User: The target is a beta/gamma crystallin-related protein from Prosthecobacter sp.: MKLHHTLLLTLFGLLTLASCSGHLPNTSPAYYNPNCYANIYEDSDLHGEVVQIQGPASFSSLKHLKGRDWDSMISSIQTGPGCWLVLYKDKDFKDTSMVIGPNTTTAKLGEMDDEVESIKVFDRLP

The starting design is a 66-residue minibinder: QQEAERVKFTAEEVRRILAAYMRRHPNAVFLIRRFKDGSQRVEFFSNGKKRRPSKEELRRLLREAQ

Backbone model:
């Protein structure tokens, strides 16, 4: 194997790689854990408007989520392979909660339907 | 304990119970209803069916989560 050819031309790449990987802000930590996400749907059975949320993250209110008021509007959910989602009936993570593990389609939320006002997204069992 | 199906676990104990159950049922969904007296009701969801585990099952799961 002749892998020792002069690839020293990559000196430029070393400077940029170290900077990018070491200083990526966790302004949206979910972007750096691609498995930690959930799709939330306006209607049951995965119908209506959908937005994707990423974790780990906490949403103490859904009034301004992905450019829309999602307060008390969620009716179905899909979780990604690294997502544990906790739904709360009241703002600030209060009252009844529903825990949904990874790779799970929850087509109907039952008594949580149109009741969810805060959410925690975990990349581990919360 | 207030009712047969109501329990009074700490938040950490509830997490351990869920962890133990999910090891065998990775697609499980849980509903945790909190009551004003600090007790909880834990329900398991699977394929449109809701099941309320007994206190004994919840305690067994808590022991398994070691």
């Amino acid at each position: 194997m002749k892998l020792h050819h002069t690839l020293l031309l990559t000196l430029f790449g070393l400077l940029t790689l170290a900077s990018c990987s070491g200083h990526l802000p966790n302004t949206s930590p979910a972007y750096y854990n691609p498995n930690c996400y959930a799709n939330i749907y306006e209607d049951s059975d995965l119908h209506g408007e959908v937005v994707q949320i990423q974790g780990p993250a906490s949403f103490s209110s859904l009034k301004h989520l992905k450019g829309r008021d999602w307060d008390s509007m969620i009716s179905s959910i899909q979780t990604g392979p690294g997502c544990w989602l906790v739904l709360y009936k009241d703002k600030d993570f209060k009252d009844t909660s529903m825990v949904i593990g990874p790779n799970t389609t929850t087509a109907k939320l039952g008594e949580m339907d149109d009741e969810v006002e805060s959410i925690k997204v975990f990349d581990r069992l919360p | 304990q207030q009712e047969a199906e109501r329990v009074k676990f700490t938040a950490e104990e509830v997490r351990r119970i869920l962890a133990a159950y999910m090891r065998r049922h990775p697609n499980a969904v849980f509903l945790i209803r909190r009551f004003k007296d600090g007790s909880q009701r834990v329900e398991f969801f699977s394929n449109g069916k809701k099941r309320r585990p007994s206190k004994e099952e919840l305690r067994r799961l808590l022991r398994e989560a070691q």

How does it sit on the target?

Advisor: The binder's first strand pairs with a target strand, F30 and I32 making backbone hydrogen bonds to target V99 and S97. Alongside, binder V29 and L31 cover target M98 and its neighbors. From the binder's first helix, L18, A19 and M22 rest against target V99, L125 and W84, while R15 reaches target P126. All structures and outcomes here are computed, with each change judged from a predicted interface and nothing measured.

User: What does L31F do in the first round?

Advisor: Binder L31 lies against target T96, M98, E111 and M112. The substitution ranks worse, and the binder has no reliable placement. A rigid aromatic ring may fit this patch less well than leucine.

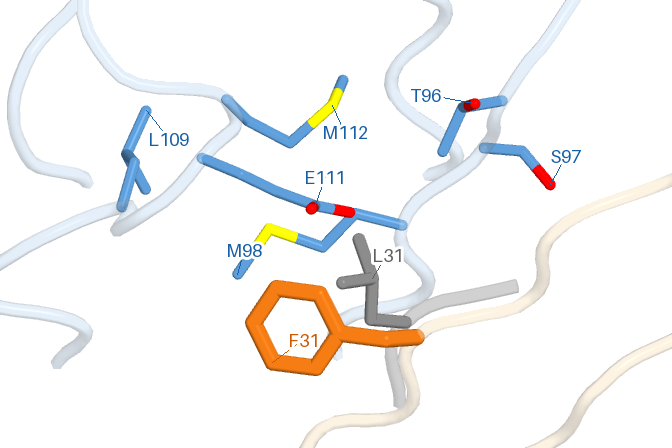
L31F near target M98, E111 and M112, with the old side chain gray, the new one orange and target residues blue. Dashes in these pictures mark polar contacts in a single prediction; only those that persist from model to model count as bonds in the text.

User: And A28Q with L31M?

Advisor: Binder A28, in a loop, grazes target V99 and G101, while L31 covers the M98 patch. The pair comes out behind in the prediction, with uncertain docking. Methionine may lack leucine's branched fit, but either substitution could be responsible.

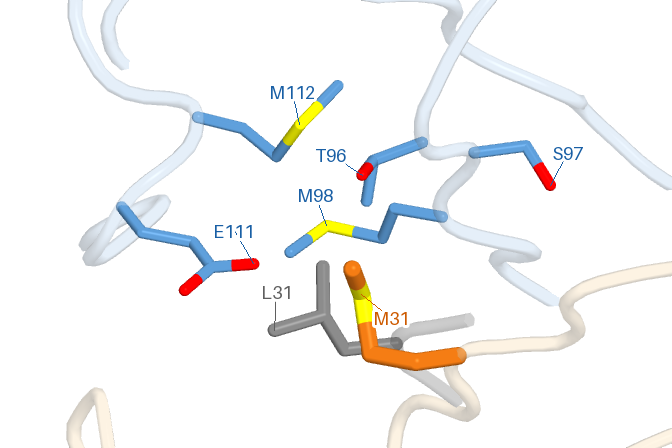
L31M beside target T96, M98 and M112.

User: What about R33I and R34I?

Advisor: On the binder's first strand, R33 leans on target T96, and R34 brushes D95 and T96. The change is expected to hurt, and the new contacts cannot be assigned. Removing two positive charges near acidic target residues is a plausible cost.

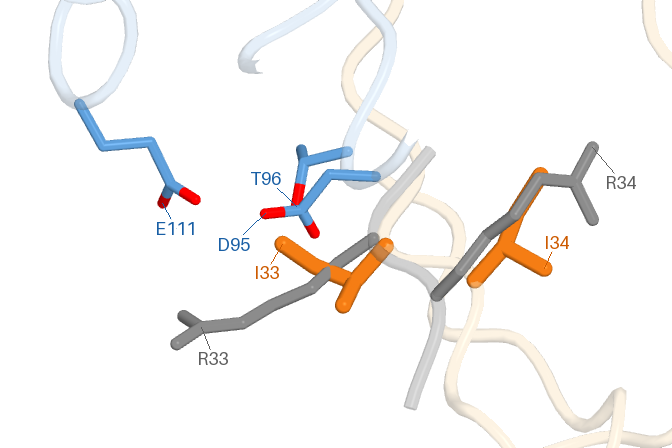
R33I and R34I overlaid on the earlier pose, near target D95, T96 and E111.

User: How do N27T and R34F fare?

Advisor: Binder loop residue N27 lightly touches target P102, N103 and T104, and R34 sits by target D95. This variant ranks worse and finds no dependable position. Phenylalanine may suit that polar spot poorly, though its effect is not isolated.

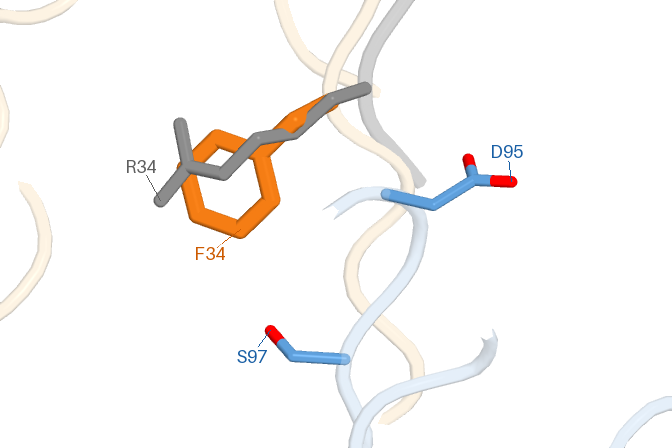
R34F overlaid on the earlier pose, beside target D95 and S97.

User: What happens with A28H and K50R?

Advisor: Binder A28 skims target V99 and G101, and K50, on the third strand, just reaches target E111. Predicted affinity falls, and the binding arrangement is unclear. Arginine keeps the charge, so added bulk at either position might be the trouble.

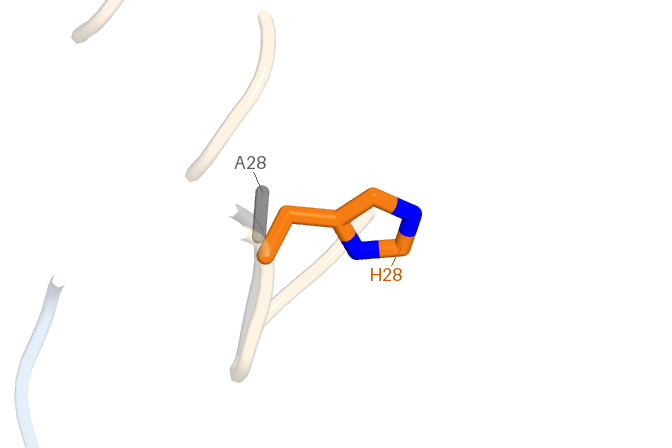
A28H, with no target residue close enough to be drawn.

User: And A28E with V29F?

Advisor: Binder A28 is at the interface's rim, while V29 nestles against target M98 and I100. The pair is computed to be unfavorable, leaving no trustworthy contacts. The ring could crowd the strand pairing, or the loop could tolerate glutamate poorly.

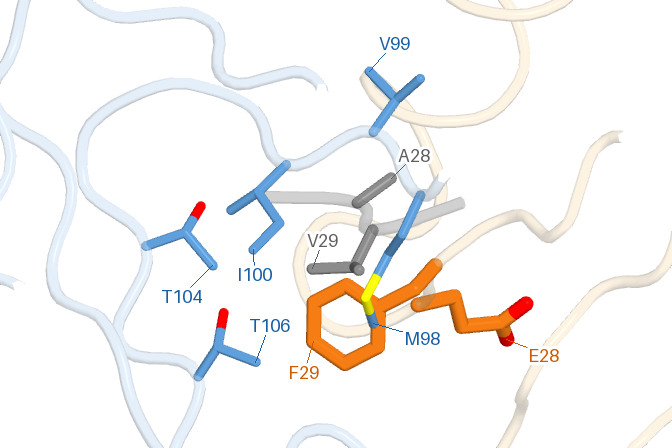
A28E and V29F near target M98, V99 and I100.

User: What does L18K do?

Advisor: Binder L18 extends from the first helix onto target V99. Lysine comes out behind in the prediction, so the starting design remains the parent sequence. Docking is uncertain, probably because a charge replaces a hydrophobic contact.

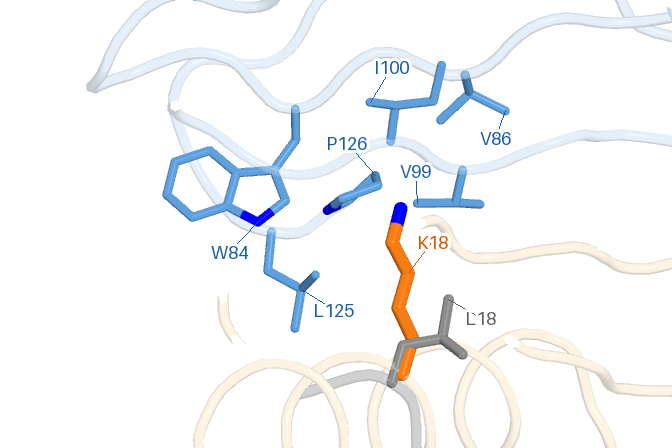
L18K overlaid on the earlier pose, near target W84, V99 and L125.

User: How about A20G with R33K?

Advisor: Binder A20, in the first helix, has no lasting target contact, and R33 rests on target T96. The pair ranks better and becomes the parent sequence. G20 stays off the target, K33 only grazes T96, and binder A28 gains a backbone hydrogen bond with target G101. A small shift may extend the strand pairing, but neither substitution can take the credit alone.

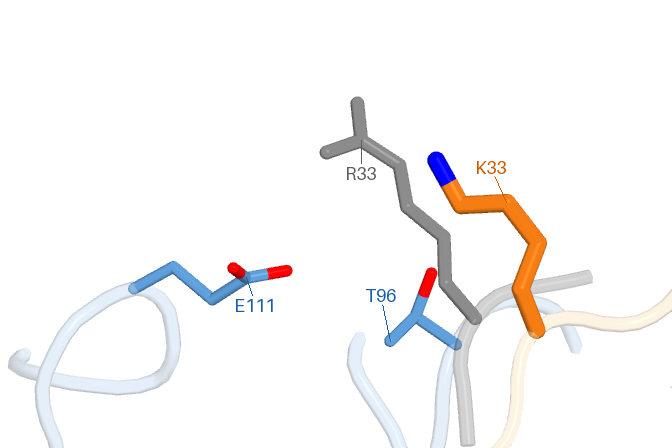
R33K beside target T96 and E111.

User: What comes of F30L and I32V?

Advisor: Binder F30 and I32 pair through their backbones with target V99 and S97, and F30 also presses against V99. The variant ranks far worse than the new parent sequence, with no convincing placement. The smaller side chains may support the pairing strand less well.

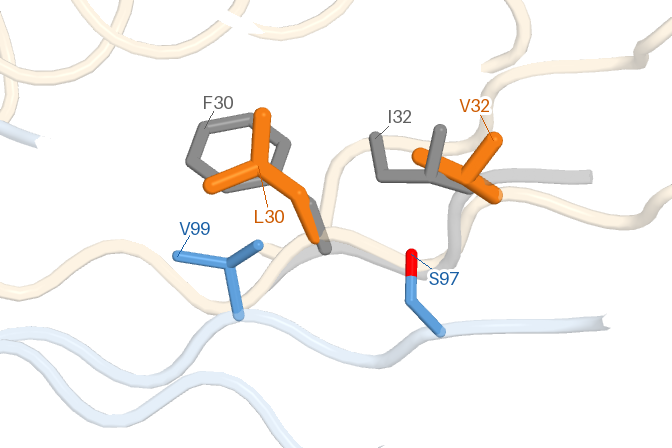
F30L and I32V opposite target S97 and V99.

User: And R6P?

Advisor: Binder R6 sits in a loop without a consistent target contact. Predicted affinity rises sharply, and the substitution is carried forward. Proline makes no consistent contact either, so the contacts do not explain the gain.

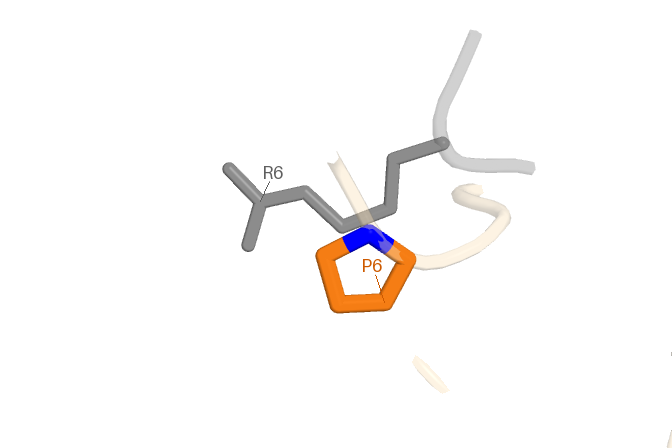
R6P, with no target residue near enough to be drawn.

User: What does K50M do in this round?

Advisor: In the current parent sequence, binder K50 forms a salt bridge with target E111. Methionine is computed to be strongly unfavorable. It has no steady hold on the target, although binder L31 picks up target T96. The lost charge pair is the likely cost.

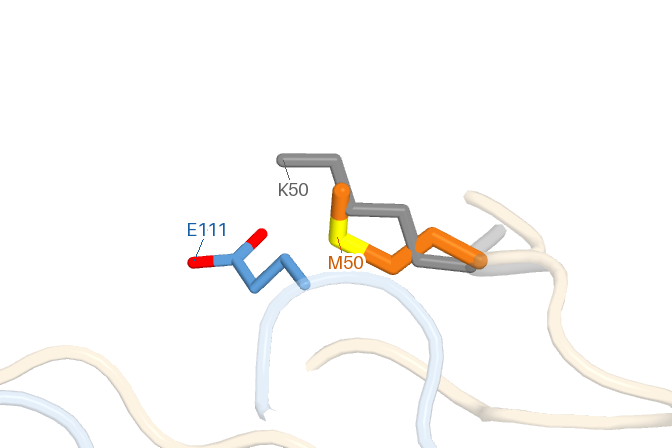
K50M with target E111.

User: What about I32R?

Advisor: Binder I32 makes a backbone hydrogen bond with target S97. Arginine comes out far behind in the prediction. It keeps that bond, adds another to S97 and lies against target V99, but binder L18 loses its contact there. Arginine may displace hydrophobic packing that is worth more than the added bond.

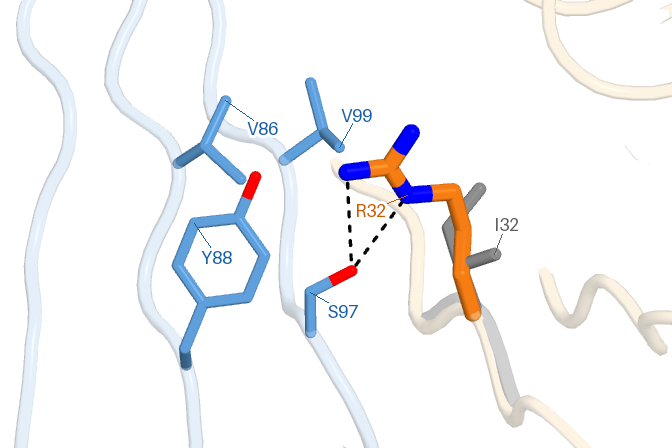
I32R near target Y88, S97 and V99.

User: How do P26F and F30Y fare?

Advisor: Binder loop residue P26 brushes target G101 and P102, and F30 pairs with target V99. Together the substitutions are expected to hurt greatly, and the docking is unresolved. Either a loosened loop or the added hydroxyl could be responsible.

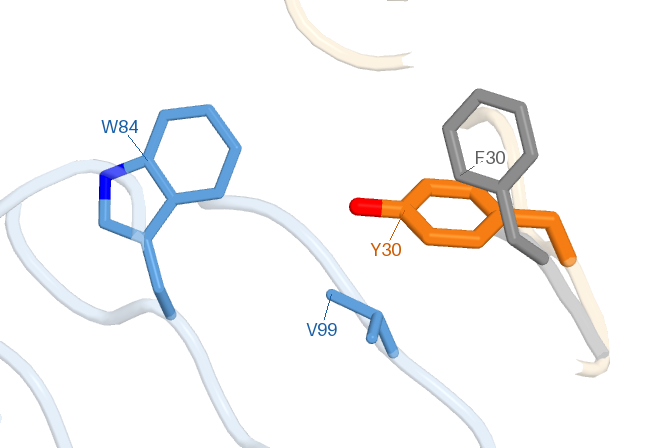
F30Y near target W84 and V99.

User: And F45V?

Advisor: Binder F45, on the second strand, spans target M98, K108, L109 and G110. Predicted affinity falls steeply. Valine reaches only M98, and binder L31 adds a contact with target T96. The short side chain apparently cannot cover the target loop as the ring does.

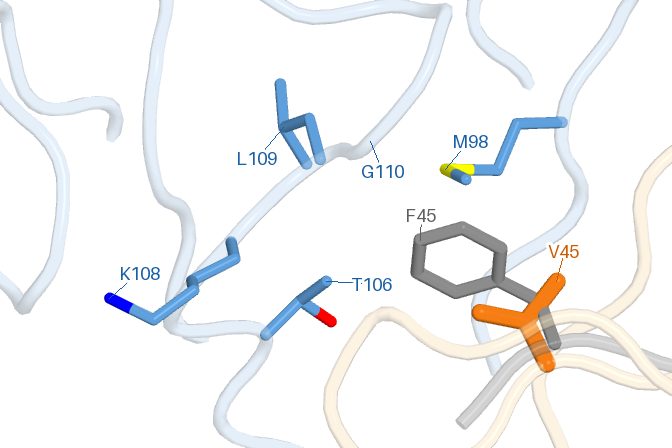
F45V with target M98, K108, L109 and G110.

User: What does F30Y do alone?

Advisor: Binder F30 holds the backbone pairing with target V99. Tyrosine ranks far worse, again without a reliable placement, so it does not need P26F to cause a large predicted loss. Its hydroxyl may be poorly accommodated in nonpolar surroundings.

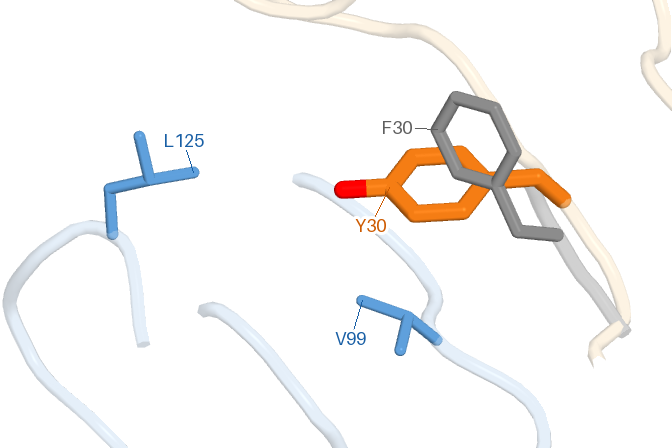
F30Y beside target V99 and L125.

User: What about M22F with S39T?

Advisor: Binder M22, in the first helix, now touches target W84, V99 and L125, while S39, on the second strand, has no regular partner on the target. The pair comes out ahead in the prediction and becomes the parent sequence. F22 keeps those contacts and adds target G101, and T39 stays off the interface. Binder R34 also moves a hydrogen bond from the backbone of target F93 to that of D95. The ring plausibly fills the hydrophobic patch better, though S39T may contribute.

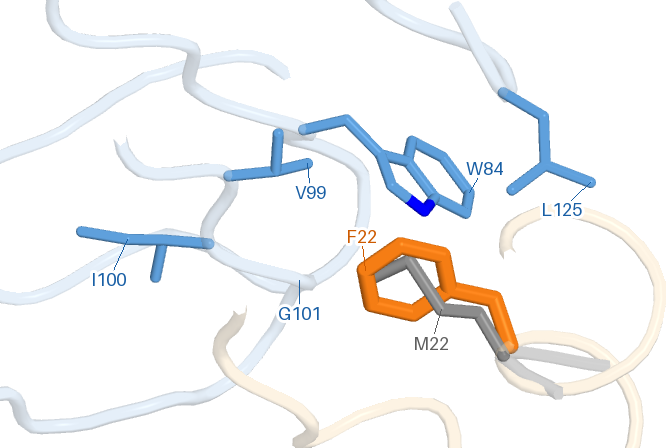
M22F among target W84, V99, G101 and L125.

User: And N27R with L31F?

Advisor: The backbone of binder N27 now hydrogen-bonds to target T104, and L31 contacts target M98, E111 and M112. The pair is computed to be strongly unfavorable. R27 only skims target P102, N103 and T104, F31 adds target T96, and binder R34 loses its bond to target D95. The lost hydrogen bonds may explain this, and L31F alone also ranks worse in the first round.

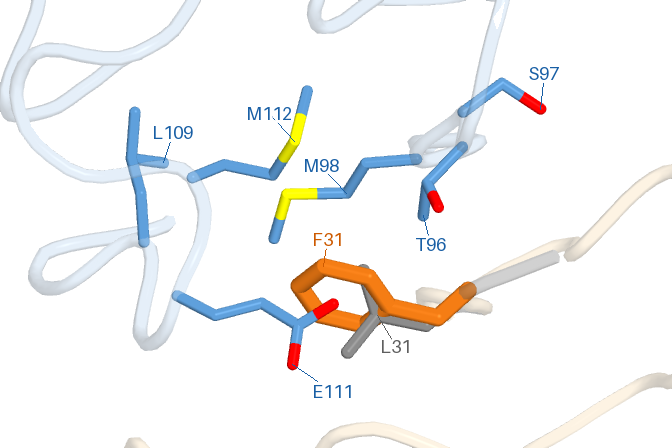
L31F near target T96, M98, E111 and M112.

User: Which design is best overall?

Advisor: The design carrying R6P, A20G, M22F, R33K and S39T ranks far better than the start and has a confidently predicted interface. Its sequence is: QQEAEPVKFTAEEVRRILAGYFRRHPNAVFLIKRFKDGTQRVEFFSNGKKRRPSKEELRRLLREAQ

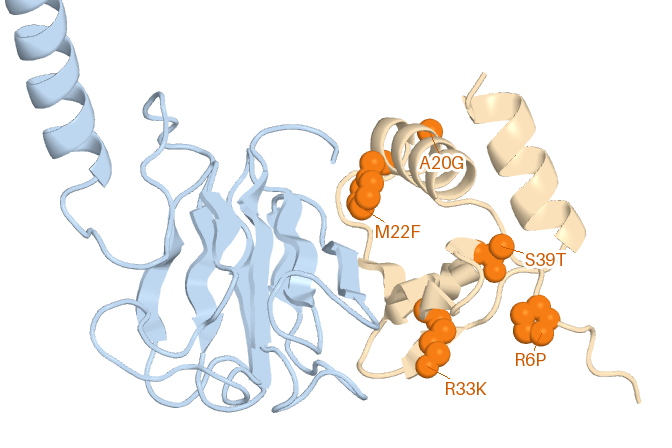
The whole final complex, with the target pale blue, the binder pale orange and side chains that differ from the start as orange spheres.

User: What does this target want from a binder?

Advisor: The predictions favor backbone pairing, with binder A28, F30 and I32 bonded to target G101, V99 and S97. Hydrogen bonds flank this stretch, from binder N27 to target T104 and from binder R34 to target D95 and S97.

They also favor hydrophobic cover on both sides of the pairing. Binder L18 and an aromatic F22 occupy the target's V99 and W84 side. Binder V29, L31 and F45 surround target M98, with the large ring at 45 reaching the K108 to G110 loop. A lysine at binder position 50 complements target E111. Proline at 6 is favored too, for reasons the contacts do not reveal.

The predictions disfavor a positive charge at binder position 18 or 32, tyrosine at 30, phenylalanine at 31, a small side chain at 45 and loss of the charge at 50. Every variant that enlarges A28 or makes R34 hydrophobic also ranks worse, although each includes a second substitution.